Mutating a minibinder against an Aspergillus DUF2470 protein

The target was a DUF2470 domain-containing protein from Aspergillus.

Target sequence: MASADTDASRKAFIITHMNNDHARSLSLYLRAFCGLSERASQSPKLEDLRLTDLVISAQGSRYTIPFDPPLQSYAETRARVVAMHKDALEKLDLSDFKLTKYSPPKGGEWIGFTLCLVVLVGYARRGNFEPGSLVYDTLGLDKYPGFVSWSCKWQPWLWGVLAAAHGFEAVVLLGYMRLRKYGVKAFSGLWWTWMVLGFVEGFPAWKRVDGMVRKAEEETKAKSG

Starting minibinder: EEEEEEAELMEELERYMEERRAQGDDGDDDVGDKIWQAGEELLDIYLENGDEDGVKALLAFLA

In silico complex, binder last:
């Protein structure tokens, strides 16, 4: 059997397998090494594999991604593709860990969640501290005129500072730095659950995500060793 | 003995392909890597033996 036939068979196997079972890797290569957006990199197809490069198509366009250094044989392809997958994740600041479910506050975190919720709702308007409002009448605030006066005076600052801090934490620290990194699709049901409840909760929400990641990493190390 | 190894590899590949189908679009890359390892090992055997029909069958099975 000629060496060219052997290479052709191996290339066909690798192309078929990559397209069937590693389409995510192909999309990552397009995003990391060709600068494509997530949308533009969808439905990738490996069109050709050469010792010098990969040819990937997506959305009607073709892209060539060089191997650096070039492959010496197609037997090296698997190791190189795995290394490129890791490089692409690092370049895009993404993780192989996928966050697939919401983890609610645990134990004492519910106290903080509840307090933040009470402040966000209760201090949302000054009218809540006036006679005749549901909050005022139900809680008997007529018994606490000093608290009412202080609350009315500081309401814009209390609500505004809390909302701004939690807004920053939810949008930047939770949404961009964690939900995006761990594969939560923007505006999905899971995304909204984390974002809305994480806004109310503040920093414990994104810290809990970090704990989930750490636990997953420890489990991986235990399996390895 | 080599025919037993081929049969064992084909059964292993079939198990991983069924596992891959069961996972759907949310599949783990670990199963894909196992398919690569088993399939490439089987391909090596067919190529060493000059078994062109085996190579074609393997590629068609994976398609």
């Amino acid at each position: 059997m000629a060496s060219a036939d052997t290479d052709a068979s191996r290339k066909a196997f690798i192309i078929t397998h990559m397209n069937n079972d590693h389409a995510r890797s192909l999309s990552l290569y397009l995003r990391a090494f060709c600068g494509l957006s997530e949308r533009a990199s969808q439905s990738p197809k490996l069109e050709d594999l050469r010792l010098t490069d990969l040819v990937i198509s997506a959305q009607g366009s073709r892209y060539t991604i060089p191997f650096d250094p070039p492959l010496q044989s197609y037997a090296e392809t698997r190791a190189r593709v795995v290394a490129m997958h890791k490089d692409a994740l690092e370049k895009l600041d993404l993780s192989d860990f996928k966050l697939t479910k919401y983890s609610p506050p645990k134990g004492g975190e519910w106290i903080g969640f509840t307090l933040c919720l009470v402040v966000l709702v209760g201090y949302a308007r000054r009218g809540n501290f006036e006679p005749g409002s549901l909050v005022y009448d139900t809680l008997g605030l007529d018994k606490y005129p000093g608290f009412v006066s202080w609350s009315c005076k500081w309401q814009p600052w209390l609500w505004g500072v809390l909302a701004a801090a939690h807004g920053f934490e939810a949008v930047v620290l939770l949404g961009y730095m964690r939900l995006r990194k761990y594969g939560v699709k923007a505006f999905s049901g899971l995304w909204w659950t984390w974002m809305v409840l994480g806004f109310v909760e503040g920093f414990p929400a994104w810290k809990r995500v970090d704990g989930m990641v750490r636990k997953a990493e420890e489990e991986t190390k235990a399996k390895s060793g | 003995e080599e025919e037993e190894e081929e049969a064992e590899l084909m059964e292993e590949l079939e198990r991983y392909m069924e596992e891959r189908r069961a996972q759907g679009d949310d599949g783990d890359d670990d199963v894909g890597d196992k398919i690569w390892q088993a399939g490439e090992e089987l391909l090596d055997i067919y190529l060493e033996n000059g078994d062109e029909d085996g190579v074609k069958a393997l590629l068609a099975f994976l398609a």

All structures and outcomes here were computed, so each verdict reflects a predicted interface rather than a measured affinity.

Round 1 made G39Y/L47S, and the predicted interface was far worse than that of the starting design. On the binder's second helix, Gly39 had grazed target Phe13, and Leu47 had rested against target Thr6. The variant could not be placed reliably on the target. A tyrosine may not fit where glycine sat so near Phe13, but its effect could not be separated from the serine's.

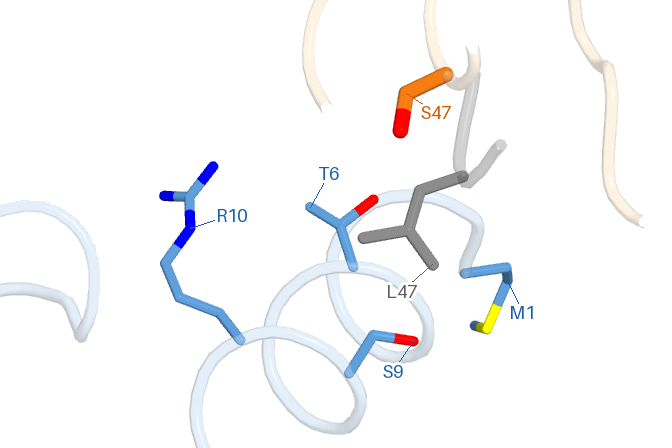
L47S near target Met1, Thr6, Ser9 and Arg10, with the old side chain gray, the new one orange and target residues blue. The close-ups each come from a single predicted structure, whose polar contacts are dashed; only those that persist from model to model count as bonds in the text.

With G32E/W36F in round 2, the modelled association deteriorated. Binder Trp36 had nestled among target Phe13, Ile14, His17, Met18, His22, Thr77, Arg78 and Val81, whereas the smaller phenylalanine reached only Phe13, His17 and Arg78. Binder Glu32 lost the glycine's backbone hydrogen bond to target His17 and put a negative charge beside target Asp21. Both the reduced packing and the repulsion could have hurt.

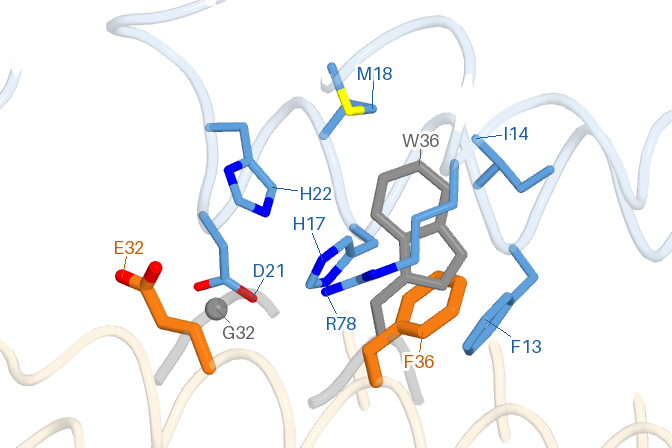
G32E/W36F with target Phe13, Ile14, His17, Met18, Asp21, His22 and Arg78.

Round 3 tried L43M/L62Y, which was predicted to associate far less readily than the current lead, still the starting design. Binder Met43 kept the leucine's contact with target Phe13 but lost Arg10. Binder Tyr62 traded a backbone hydrogen bond to target Asn20 for hydrogen bonds to His17 and Asp21, while binder Trp36 lost touch with Phe13. The new polar contacts apparently did not make up for the disturbed packing.

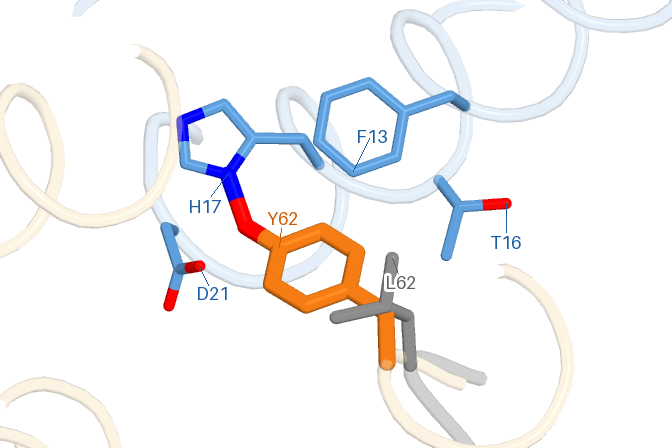
L62Y beside target Phe13, Thr16, His17 and Asp21.

Round 4, I35V/E52Y, was a predicted regression from the current lead. Binder Val35 still leaned on target His17, as the isoleucine had, and Tyr52 on the third helix reached target Asp5, where the glutamate had no lasting partner. These contacts did not explain the decline.

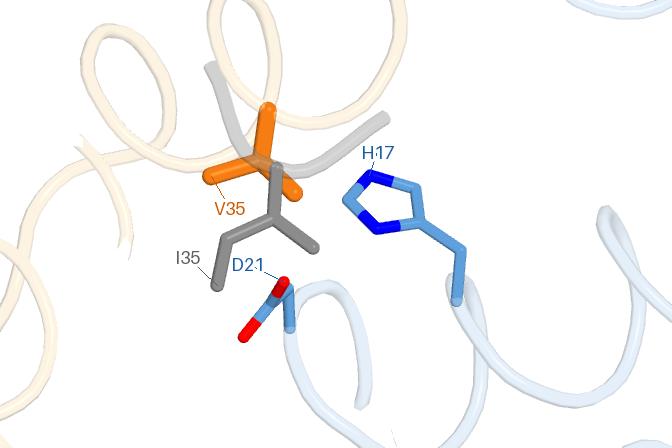
I35V next to target His17 and Asp21.

For D29G/L43I in round 5, the computed interface was worse than the current lead's. Binder Gly29 removed a repulsion with target Asp96 but made no steady contact of its own, and binder Ile43 kept target Phe13 while losing Arg10. Glycine and the beta-branched isoleucine also tend to suit a helix less well than the residues they replaced, which may have contributed.

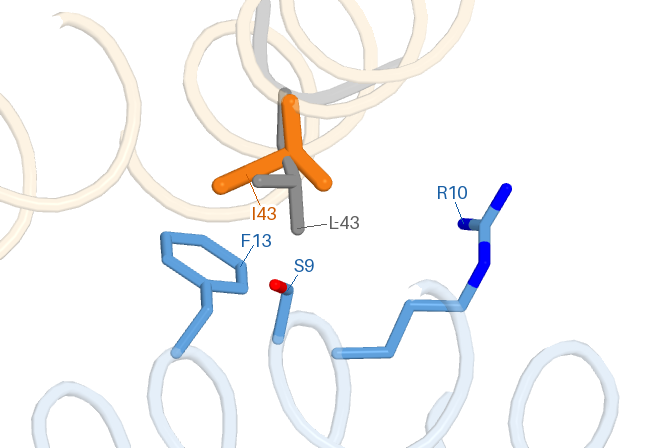
L43I with target Ser9, Arg10 and Phe13.

With G27P/G32A in round 6, the predicted association improved. Binder Ala32 preserved the backbone hydrogen bond to target His17 and added packing against His22. In the binder's loop, Pro27 brushed target Asp21, where the glycine had made no steady contact. Nearby, binder Arg20 gained a hydrogen bond to the backbone of target Asn20, and binder Asp26 formed a salt bridge with target Lys98. Replacing flexible glycines plausibly steadied this region. Both mutations were carried forward as the current lead.

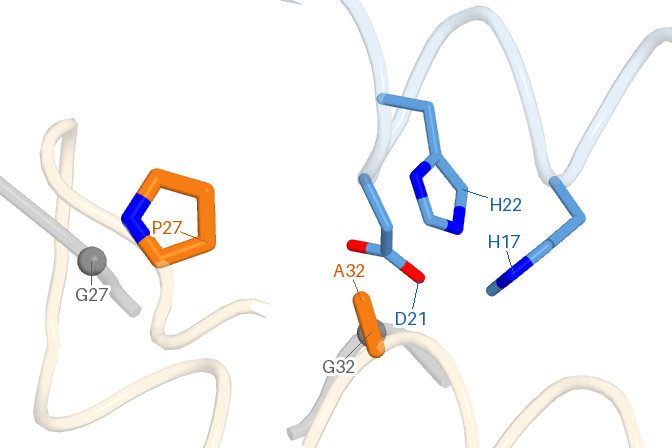
G27P/G32A near target His17, Asp21 and His22.

Round 7 introduced D26N/L47F, which was expected to associate about as readily as the current lead. Binder Phe47 extended beyond target Thr6 to Met1 and Ser9, but binder Asn26 gave up the salt bridge to target Lys98, and binder Ala32 and Leu43 lost some packing. Gains and losses may have cancelled, and neither mutation was kept.

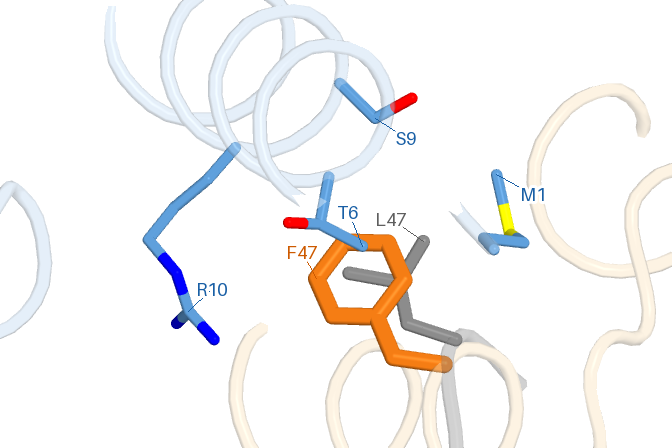
L47F among target Met1, Thr6, Ser9 and Arg10.

Round 8, W36H/L47M, was a large predicted step back from the current lead. Binder Met47 touched target Thr6 just as the leucine had. Binder His36, like the earlier phenylalanine, held target Phe13, His17 and Arg78 but lost Ile14, Met18, His22, Thr77 and Val81. A ring too small to span that site was the likelier cause.

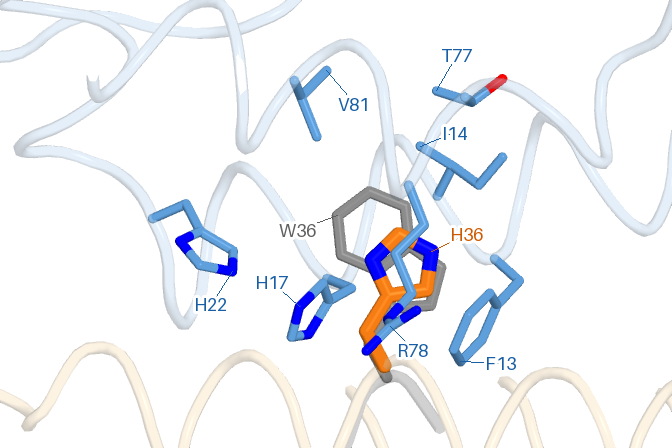
W36H with target Phe13, Ile14, His17, His22, Thr77, Arg78 and Val81.

For D29R/Q37M in round 9, the modelled interface was better than that of the current lead. Binder Asp29 had sat near the like charge of target Asp96. Arginine turned that repulsion into a salt bridge, and also lay against target His85 and hydrogen bonded to it. Binder Met37 rested on target Arg78, as the glutamine had. The contacts pointed to the charge reversal, though it was not tested alone. Both mutations joined G27P/G32A in the current lead.

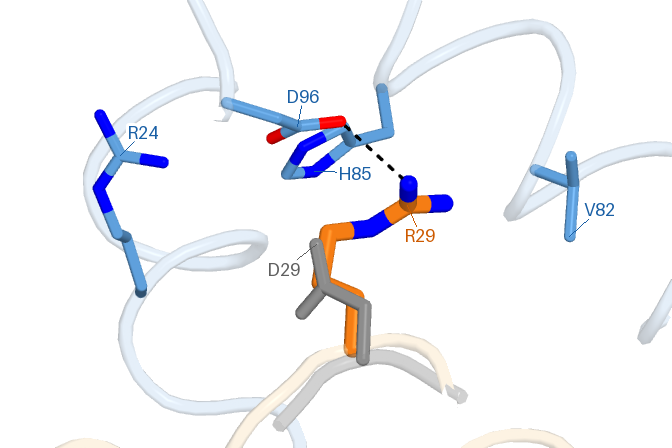
D29R near target Arg24, Val82, His85 and Asp96.

With L47H/D53A in round 10, the computed association deteriorated sharply. Binder Leu47 had touched target Thr6, while Asp53 on the binder's third helix had no stable partner on the target. No dependable bound arrangement emerged for the variant, and the old contacts did not explain so large a drop.

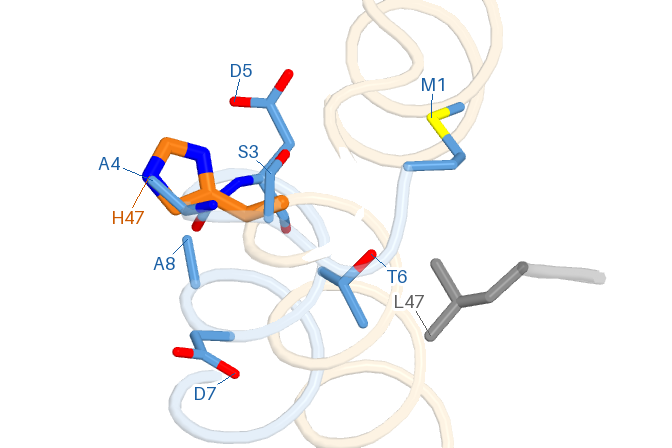
L47H laid onto the earlier design's pose, near target Met1, Asp5, Thr6 and Asp7.

Round 11 made L43P/V55L, which was predicted to associate far less readily than the current lead. Binder Leu43 had lain across target Ser9, Arg10 and Phe13, and binder Val55 had only skimmed Ser9. The variant's position on the target was uncertain. Proline lacks the backbone hydrogen that helical bonding needs, so it probably distorted the second helix, although the larger Leu55 may also have mattered.

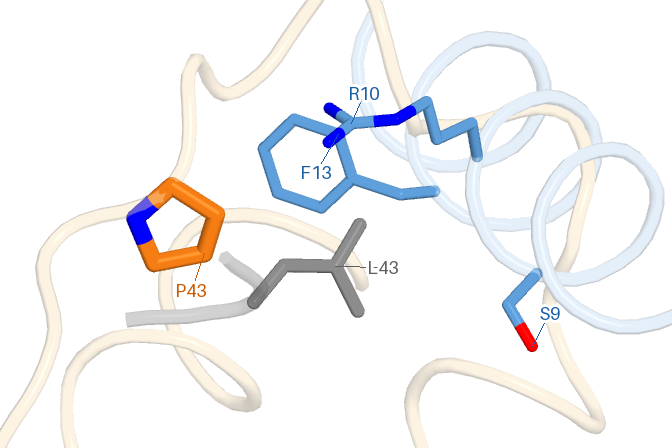
L43P laid onto the earlier design's pose, beside target Ser9, Arg10 and Phe13.

Round 12, P27R/W36D, was a steep predicted regression from the current lead. Binder Arg27 replaced the proline's packing on target Asp21 with a salt bridge, and binder Asp36 formed another with target Arg78. However, most of the tryptophan's packing vanished, as did the bridge from binder Asp26 to target Lys98. New charge pairs seemed a poor substitute for a broad, buried ring.

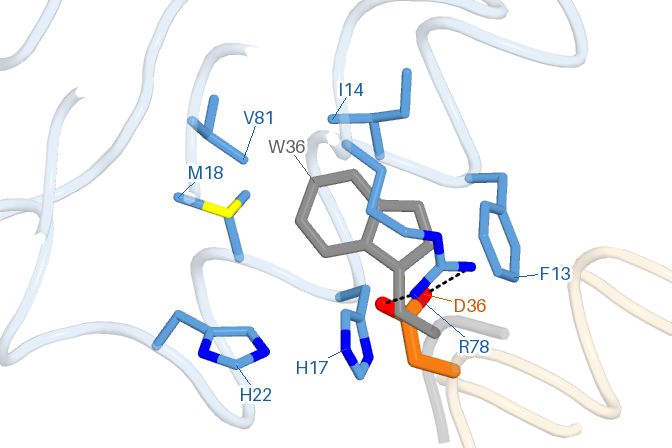
W36D with target Phe13, Ile14, His17, Met18, His22, Arg78 and Val81.

For L47H/L62T in round 13, the predicted interface was about equal to that of the current lead, which stayed in place. Binder Thr62 retained the leucine's contact with target Phe13 and its backbone hydrogen bond to Asn20. Binder His47 kept target Thr6 and added a hydrogen bond to Ser9, while binder Trp36 and Leu43 shed some packing. Since histidine was tolerated here, the drop in round 10 more likely came from D53A or from that particular pairing.

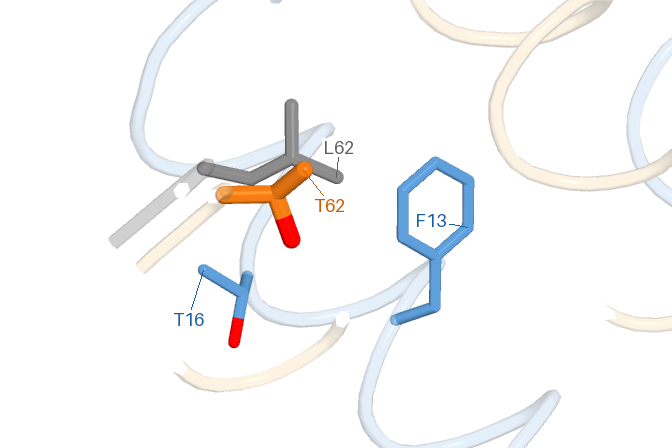
L62T next to target Phe13 and Thr16.

With E8R/R29K in round 14, the modelled association seemed to hold, and the current lead was unchanged. Position 8 on the binder's first helix had no consistent target contact before or after. Binder Lys29 still lay against target His85 but lacked the arginine's hydrogen bond and its salt bridge to Asp96. This suggested that a long, positive side chain mattered more than those specific bonds.

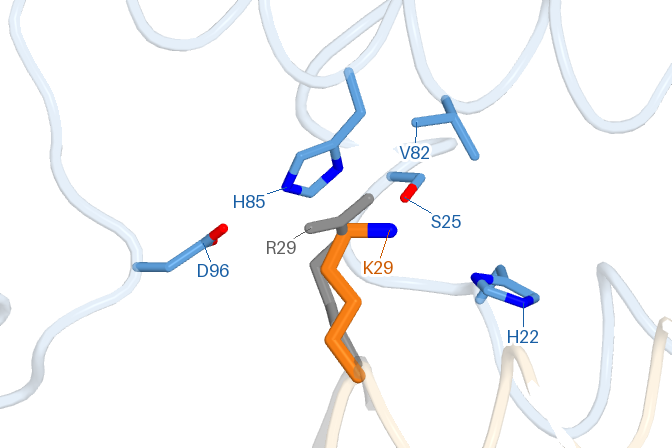
R29K among target His22, Ser25, Val82, His85 and Asp96.

Round 15 tried W36D/L59F, which was expected to associate far less readily than the current lead. Binder Trp36 had bridged the target helices carrying His17 and Arg78, and binder Leu59 had covered target Ala12 and Phe13. The variant found no convincing placement. The part played by Phe59 was unknown, but the result matched the decline seen whenever the tryptophan was replaced.

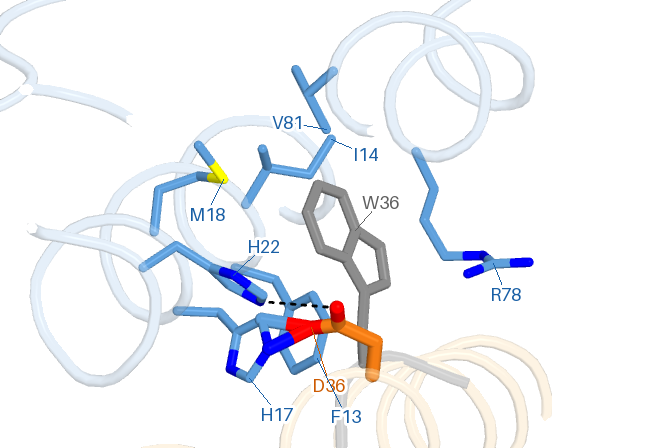
W36D shown against target Phe13, Ile14, His17, Met18, His22, Arg78 and Val81.

The best design overall carried G27P/D29R/G32A/Q37M, from rounds 6 and 9. Its interface was modelled with confidence and was predicted to be far better than the starting design's.

Final sequence: EEEEEEAELMEELERYMEERRAQGDDPDRDVADKIWMAGEELLDIYLENGDEDGVKALLAFLA

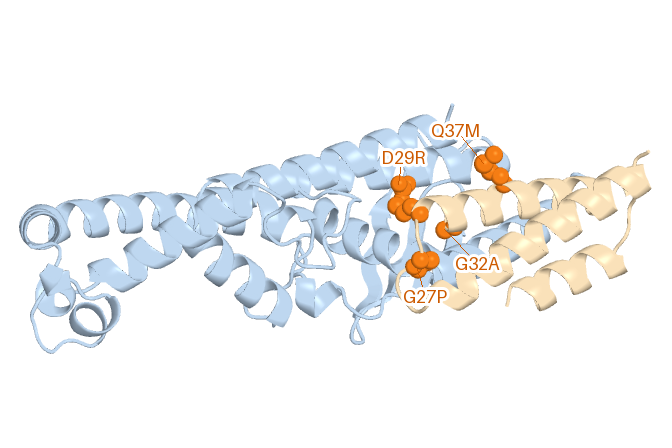
The final complex, with the target pale blue, the binder pale orange and the side chains that differ from the start as orange spheres.

For this target, the predictions favored a binder whose second helix carried the interface, centered on a tryptophan at position 36 spanning the surface from target Phe13 and His17 to Arg78 and Val81. Binder Ile35, Met37, Leu43 and Leu59 supplied nonpolar packing around it. Charges were complementary, with binder Asp33 facing target Arg78, binder Glu40 and Asp44 facing target Arg10, and arginine or lysine at position 29 near target His85 and Asp96. A small alanine at 32, together with proline at 27, suited the region around target Asp21 and His22, where binder Arg20 also formed a salt bridge. The edges allowed some latitude, with phenylalanine or histidine at 47 and threonine at 62 tolerated in certain pairings.

Because mutations came in pairs, the things to avoid remained inferences. The predictions disfavored smaller or charged replacements for binder Trp36, methionine, isoleucine or proline at 43, acidic side chains beside target Asp21 or Asp96, and bulky tyrosines at 39 or 62, close to target Phe13.